# Reading an interface: a minibinder against the GCS light chain

The target is the GCS light chain from Lophotrochozoa, and the sequence shown may be a single domain of it.

Target sequence: MADEIPIFPKAGSILINTGSIVNWNRLKRKPNHTPTDELKECISATVGSWLNDLDKTKAQYATDLKCINPTFSSNLSGDDREQLKITVKIFVTQPDPLALEDAIEKVLADLDVTSLETVLLSLSQPDQKSVSMDGIKTLWEVLERMVEKEKILAIGISDLAKDELEQLHTWSTVKPCINHVNLASCCVMPPDLTEYAKEQDIQLLTHSDPKGKSDIVTVYLPEMFPDKTFQDVLCSTATEKDSEGWSVSWIARYTALVKDRGIIKAKGYLVKAVRDVKKVK

The binder is a helical miniprotein of 92 residues.

Starting design: GQTPFDREVTFDELQSIALLLLDEASDKYIAKMRAAGASEAQIKEFQKGAAEHMDDLLPDIYAFHQSPNLSLKKFIEHIERRNKEFIEKAEQ

Computed backbone of the complex, before any changes:
């Protein structure tokens, strides 16, 4: 028949947890493979594996889905926790403090840890060409509360120019420890940004996360995982009807390093997406 | 291991490792400075030097990431050697 029977027609939220990808053989180097390709492949494989084990009768009634890769663990608790430095970069697509709080709590729960050493914030609004400093400040207040509750030890920001970094630093109670800037600048940082960061003890680090339309050293909103790309992944792994209406709420990338040795213990992704079920169909 | 069997270590991962190793070496030296009675101004001056050292490591990170024959073990050993030299210079 022309119409597919959807697997999760009533679901308004999905949380995807890839587990650790460090030993994932399917992520071998490929020509032109990008960091965005890594995320797309991890999510596709995770959804596919999850569907194989899914009780589809129960999925028909589920309003909230948790998609876990059964092959790879994300659990980081245990005797070795004190020897780990866990850094999480959280990409949010709207300046929604509830979405950021949800991301932090879900990461803590799924990693089975009570605290994170560093959280980096990226506000990734795909239809805007400049950062919303009011949006950043609203989200930063969430991070400051998490530091106060001892759930996060240090917090940083992504892709701010000097003036924006100064606005955040001057206004904030908990100061940014890192400004994560795009590697496409080819080792040339703006002198004003470099000088300001050194004066305020802010570490400038570089990243290779997807950037928008600009290819120079400019602070701009990165485009980490567009809604259409997420919908296409669901379409290819589930049904066309299951793929409709989803918006990515947040992405969290975690990396756990072993202290004193610099070994990568774990790396993985959590992705949260939402939709209004009543507007689909 | 050879490239076909190992996941490529990204530039971001190499940078994170280098920063971790530098921060740990710095924290150990700062603890020694405090035990010897160093002022907070002296500690801040050292930390500024450590941040500059991290910037100086960036070309090494680029070179290691581009090298077809470089192992992660060799990278870590190189960074540890560079950090030891920085600390020894600060001690003088």
């Amino acid at each position: 028949m022309a119409d597919e029977i959807p697997i999760f027609p009533k679901a308004g939220s999905i949380l995807i947890n890839t587990g650790s990808i460090v030993n994932w053989n399917r992520l071998k180097r490929k020509p032109n493979h990008t960091p965005t390709d890594e995320l797309k492949e991890c999510i596709s494989a995770t959804v596919g594996s999850w569907l194989n084990d899914l009780d589809k009768t129960k999925a028909q009634y589920a309003t909230d889905l948790k998609c876990i890769n059964p092959t790879f663990s994300s659990n980081l608790s245990g005797d070795d926790r004190e020897q780990l430095k866990i850094t999480v970069k959280i990409f949010v697509t709207q300046p929604d403090p509830l979405a950021l709080e949800d991301a932090i709590e879900k990461v803590l729960a799924d990693l089975d840890v009570t605290s994170l050493e560093t959280v980096l914030l990226s506000l990734s609004q795909p239809d805007q060409k400049s950062v919303s400093m009011d949006g950043i400040k609203t989200l930063w207040e969430v991070l400051e509360r998490m530091v106060e509750k001892e759930k996060i030890l240090a917090i940083g920001i992504s892709d701010l120019a000097k003036d924006e970094l100064e606005q955040l630093h001057t206004w904030s109670t908990v100061k940014p420890c890192i400004n994560h800037v795009n590697l496409a600048s080819c080792c040339v940082m703006p002198p004003d940004l470099t000088e300001y960061a050194k004066e305020q003890d802010i570490q400038l680090l570089t990243h290779s996360d997807p950037k928008g339309k600009s290819d120079i050293v400019t602070v701009y909103l990165p485009e980490m995982f567009p809604d259409k790309t997420f919908q296409d992944v669901l379409c290819s792994t589930a049904t066309e009807k299951d793929s409709e209406g989803w918006s990515v709420s947040w992405i969290a990338r975690y990396t756990a390093l072993v202290k004193d040795r610099g070994i990568i213990k774990a790396k993985g992704y959590l992705v949260k997406a939402v939709r209004d079920v009543k507007k689909v169909k | 291991g050879q490239t076909p069997f190992d996941r490529e270590v990204t530039f971001d991962e190499l940078q994170s490792i280098a920063l971790l190793l530098l921060d740990e070496a710095s924290d150990k030296y700062i603890a020694k400075m405090r035990a010897a009675g160093a002022s907070e101004a002296q500690i801040k001056e050292f930390q500024k030097g450590a941040a500059e050292h991290m910037d100086d490591l960036l070309p090494d990170i680029y070179a290691f990431h581009q090298s077809p024959n470089l192992s992660l073990k060799k990278f870590i050993e190189h960074i540890e050697r560079r950090n030891k030299e920085f600390i020894e210079k600060a001690e003088q």

The site is built from strands and loops, with an exposed nonpolar surface (target L205, L257 and I264) among charged residues such as R29, K198 and K267. In the starting design, binder helix 2 lies across this surface, while helices 1 and 3 touch its margins.

All structures and all effects on binding here are computational predictions, not measurements. Each variant is compared with the template, meaning the best design so far, and only an improvement replaces it.

## 1. D12E

As for D12E, the binder is predicted to end up binding about as well as before. Binder D12, in helix 2, rests against target H207 and hydrogen-bonds to the backbone of S208, close to the like-charged D209. Glutamate keeps all of this and adds a hydrogen bond to the S208 side chain, while binder D23 loses its salt bridge to target K85. The longer acid seems tolerated but offers no net advantage, so the template keeps D12.

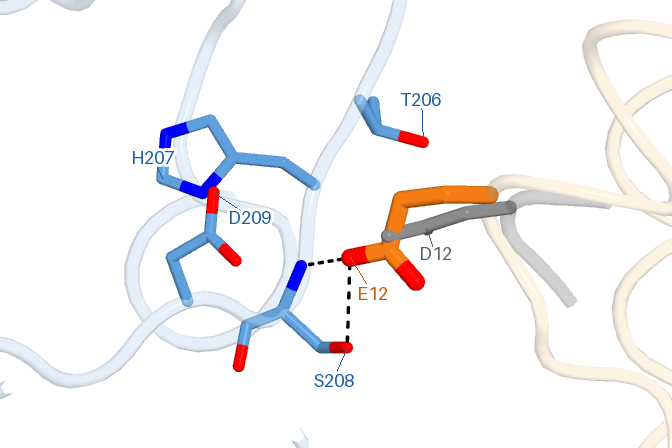
D12E, with the old side chain in gray, the new one in orange, and target T206, H207, S208 and D209 in blue. Dashes in these pictures mark polar contacts in a single prediction; the description keeps to bonds found in a majority of the models.

## 2. D12S

With D12S, predictions suggest the binder may well bind the target far less avidly. Where aspartate meets target H207 and S208, the serine variant cannot be placed reliably. Serine can still form hydrogen bonds, so the likely deficit is reach or negative charge, both of which glutamate supplies. D12 stays.

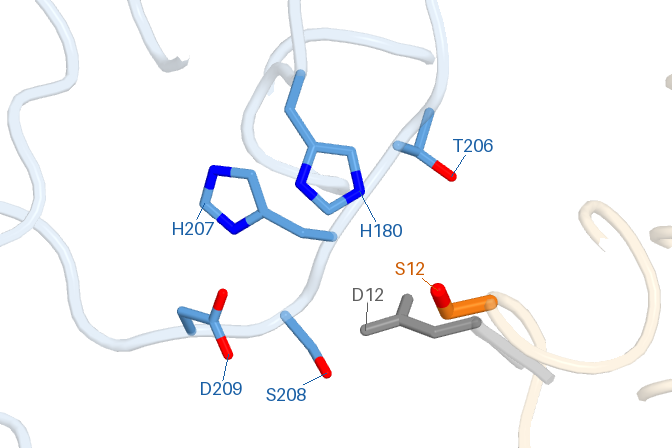
D12S beside target H180, H207, S208 and D209.

## 3. Q15K

For Q15K, the computed call is far worse. Binder Q15, in helix 2, lies against target L205 and T206 and hydrogen-bonds to both the backbone and the side chain of T206. The variant has no dependable bound arrangement and is set aside. An amide can both donate and accept hydrogen bonds, whereas lysine only donates and brings a charge, which may suit this strand poorly.

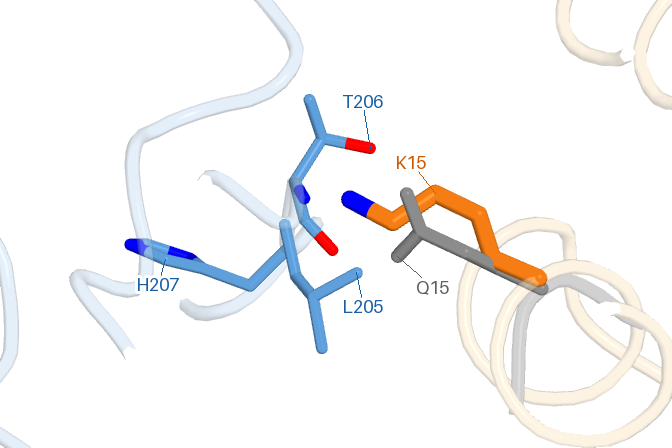
The Q15K variant laid onto the template's pose, near target L205, T206 and H207.

## 4. E8Q/S16Y

Put simply, E8Q/S16Y is expected to make this binder stick to the target much less tightly. In the template, E8 of helix 1 forms a salt bridge with target R29, and S16 of helix 2 just grazes target L257. No convincing complex emerges for the variant. Glutamine removes a charge and tyrosine may crowd the interface, but their effects cannot be separated, and neither is kept.

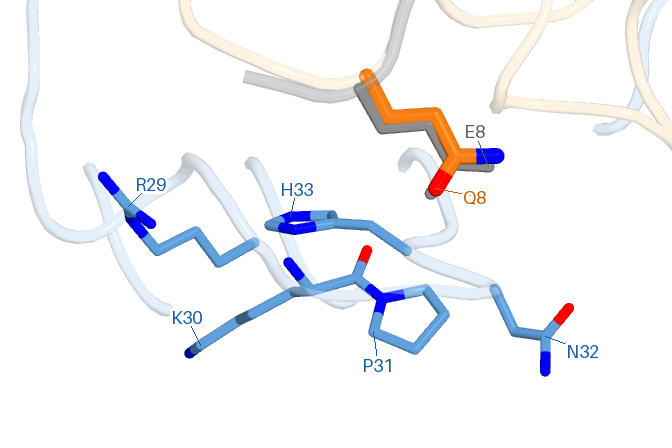
E8Q beside the target stretch from R29 to H33.

## 5. D12Y

As for D12Y, the binder ends up with far worse predicted binding, and the template is unchanged. The contacts of binder D12 with target H207 and S208 give way to an uncertain placement. Since small serine and bulky tyrosine both fare badly while glutamate is tolerated, the simplest inference is that this position needs a carboxylate.

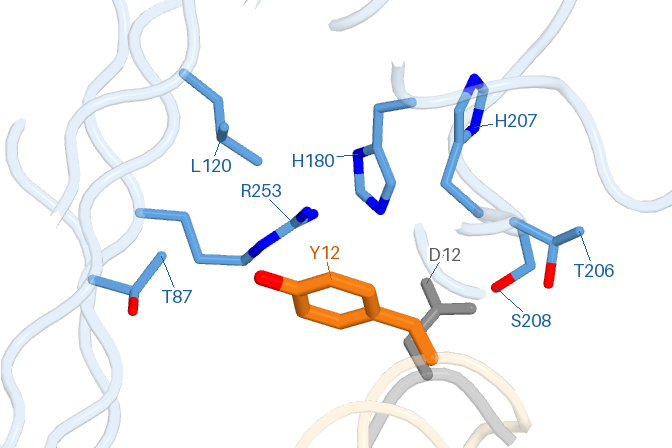
The D12Y variant laid onto the template's pose, among target residues including H180, H207, S208 and R253.

## 6. D55Q

With D55Q, the modelled binder may well bind the target more avidly. Binder D55, in helix 3, only brushes target K198 and Q203, whereas glutamine settles against target L204. A longer, neutral side chain probably reaches this strand more easily and costs less to remove from water. D55Q enters the template.

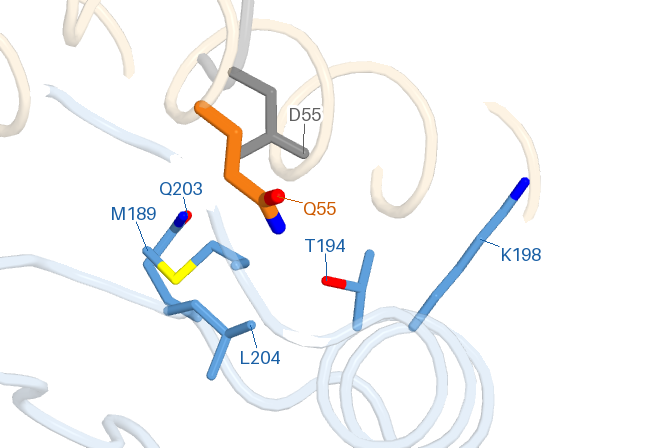
D55Q with target K198, Q203 and L204.

## 7. E13S

For E13S, the predicted verdict is far worse. Binder E13, in helix 2, contacts target I264 and forms a salt bridge with K267, though it also sits near the acidic E38. With serine, the binder's position becomes unreliable. The ion pair and packing appear to outweigh any repulsion, and E13 is retained.

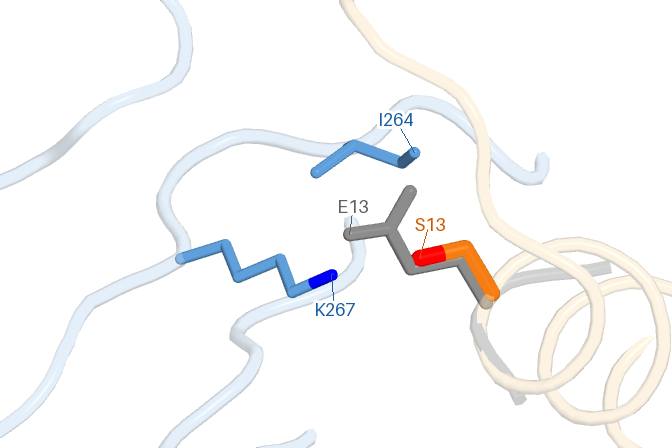
E13S with target I264 and K267.

## 8. E52Y

Put simply, E52Y is predicted to make this binder hold the target much less tightly. In the template, E52 of helix 3 forms a salt bridge with target K198. Tyrosine still touches that lysine and hydrogen-bonds to it, but the charge pairing is gone, as is the bridge from binder K44 to target D201. A neutral hydrogen bond seems a poor replacement for these ion pairs, and E52 stays.

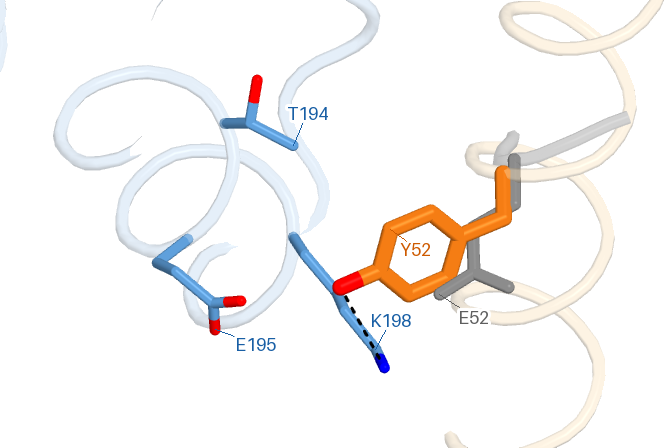
E52Y with target T194, E195 and K198.

## 9. P59K

As for P59K, the binder is expected to bind about as well as before. Neither proline nor lysine makes a lasting target contact from this position in helix 3. Removing a proline often steadies a helix, but no benefit shows at this interface, and the mutation is not carried forward.

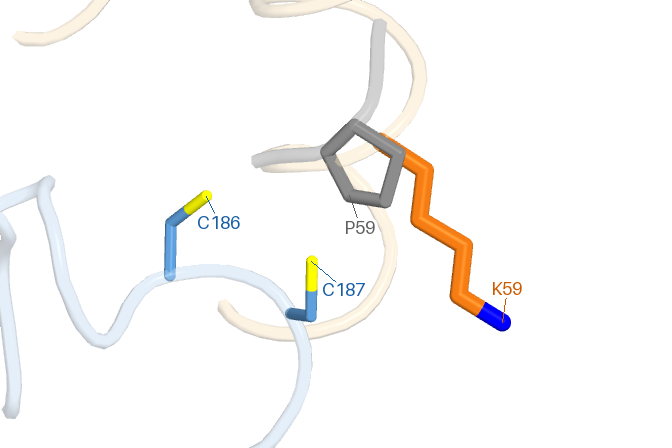
P59K with target C186 and C187.

## 10. F5V/I17K

With F5V/I17K, the prediction is that the binder may well bind far less avidly. Binder F5, in helix 1, has no persistent target contact, while I17, in helix 2, nestles against target L257, G262 and I264. The variant finds no well-defined placement and is dropped. Forcing a charge into that nonpolar patch is the likelier cause, although the pair does not isolate it.

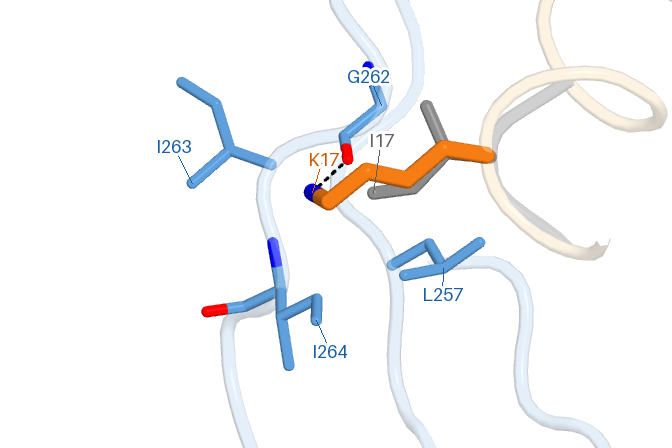
I17K with target L257, G262, I263 and I264.

## 11. F5Y

For F5Y, the computed call is no real difference. Unlike phenylalanine, the binder's tyrosine engages target I264, touching it and hydrogen-bonding to its backbone. An added contact need not improve a design, perhaps because a hydroxyl must give up bonds to water to make it. The template keeps F5.

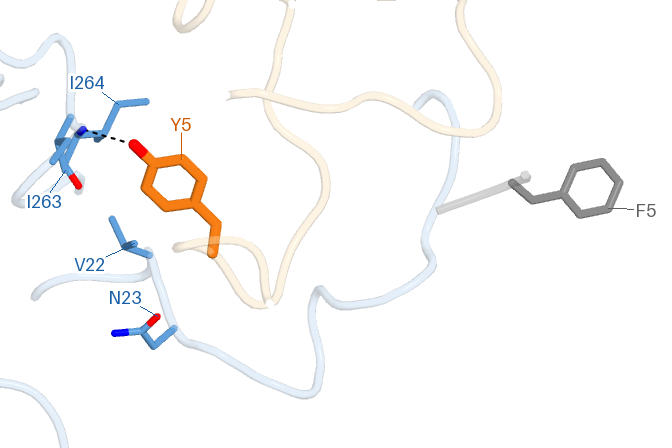
F5Y, with the old binder laid onto the new pose, near target V22, N23, I263 and I264.

## 12. E8N

Put simply, E8N is predicted to make this binder stick to the target more tightly. Binder E8 leans on target R29 in the template. Asparagine instead hydrogen-bonds to the backbone of target I21 and contacts L27, while its own backbone bonds to K267. Elsewhere, binder V9 gains contact with target I264, and binder D23 loses its bridge to target K85. The shorter, neutral amide may let helix 1 fit the target loop more closely. E8N is carried forward.

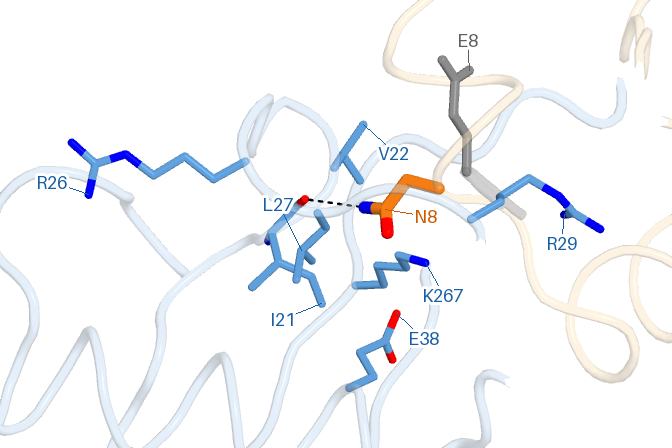
E8N with target I21, L27, R29 and K267.

## 13. Q47R

As for Q47R, the binder ends up with better predicted binding. Binder Q47, in helix 3, has no steady partner, and arginine only skims target D201. Meanwhile binder K44 gains a salt bridge, packing and a backbone hydrogen bond with target E199, and binder E52 loses its bridge to target K198. Extra positive charge plausibly suits this acidic edge, though arginine's own contact explains little. Q47R joins the template.

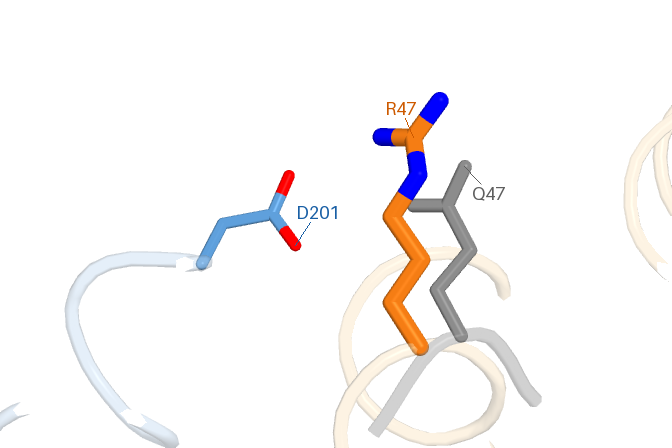
Q47R with target D201.

## 14. L19P/E24P

With L19P/E24P, the modelled binder may well bind the target far less avidly. Binder L19 lies against target Q203 and L205, and binder E24 hydrogen-bonds to the backbone of target D260. The variant yields no trustworthy complex and is discarded. Proline lacks a backbone NH, so these mutations probably distort helix 2 as well as removing contacts, but the share of each is unknown.

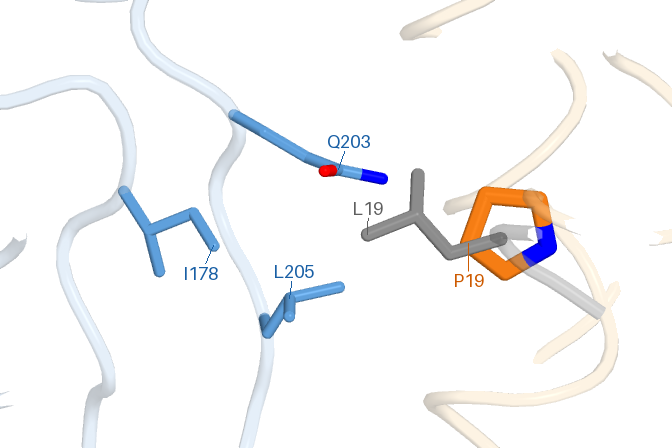
L19P with target I178, Q203 and L205.

## 15. F5Q/A51V

For F5Q/A51V, the predicted verdict is better, and both mutations are kept. Binder Q5 touches target V22, where F5 had no stable contact. In helix 3, A51 scarcely reaches target K198 and Q203, whereas the larger valine sits against K198 and D201, possibly filling a gap.

The whole binder also shifts. Its R47 gains packing with target D201 and its L70 with target R29. Binder D12 leaves target H207 and the like-charged D209, and binder K44 loses its packing with target E199. Neither mutation can be credited alone.

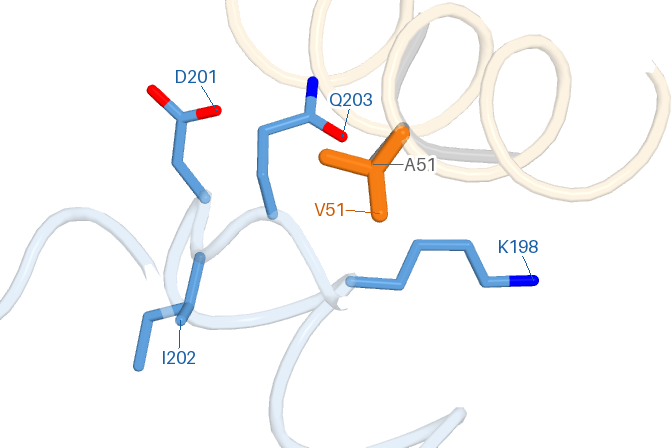
A51V with target K198, D201, I202 and Q203.

## What this target wants from a binder

The best design carries F5Q/E8N/Q47R/A51V/D55Q. It is predicted to bind far better than the starting design, with a confidently modelled interface.

Final design: GQTPQDRNVTFDELQSIALLLLDEASDKYIAKMRAAGASEAQIKEFRKGAVEHMQDLLPDIYAFHQSPNLSLKKFIEHIERRNKEFIEKAEQ

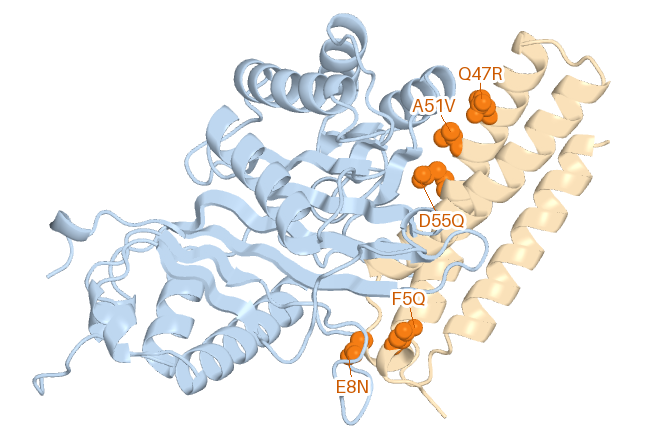
The final complex, with the target in pale blue, the binder in pale orange, and side chains that differ from the start as orange spheres.

The predictions favor an intact helix 2 at the center of the interface. Nonpolar binder residues I17, L19 and L20 cover the surface around target L205, L257 and I264. Beside them, the binder does best with an amide at 15 for target T206 and acids at 12 and 13, which in the final complex pair with target R253 and K267, respectively.

On one flank, the predictions favor a short amide at binder position 8, which ends up bonding to the backbone of target V22 and W24. On the other, they favor a helix 3 that offers glutamine at 55 to the backbone of target L204, positive charges at 44, 47 and 48 to target E199 and D201, and glutamate rather than tyrosine at 52. Binder Q5 and V51 are supported only as a pair.

The changes to avoid are removing the acids at binder positions 12 and 13 and placing lysine at 15. Paired mutations also cast suspicion on bulk at 16, charge at 17 and proline within helix 2.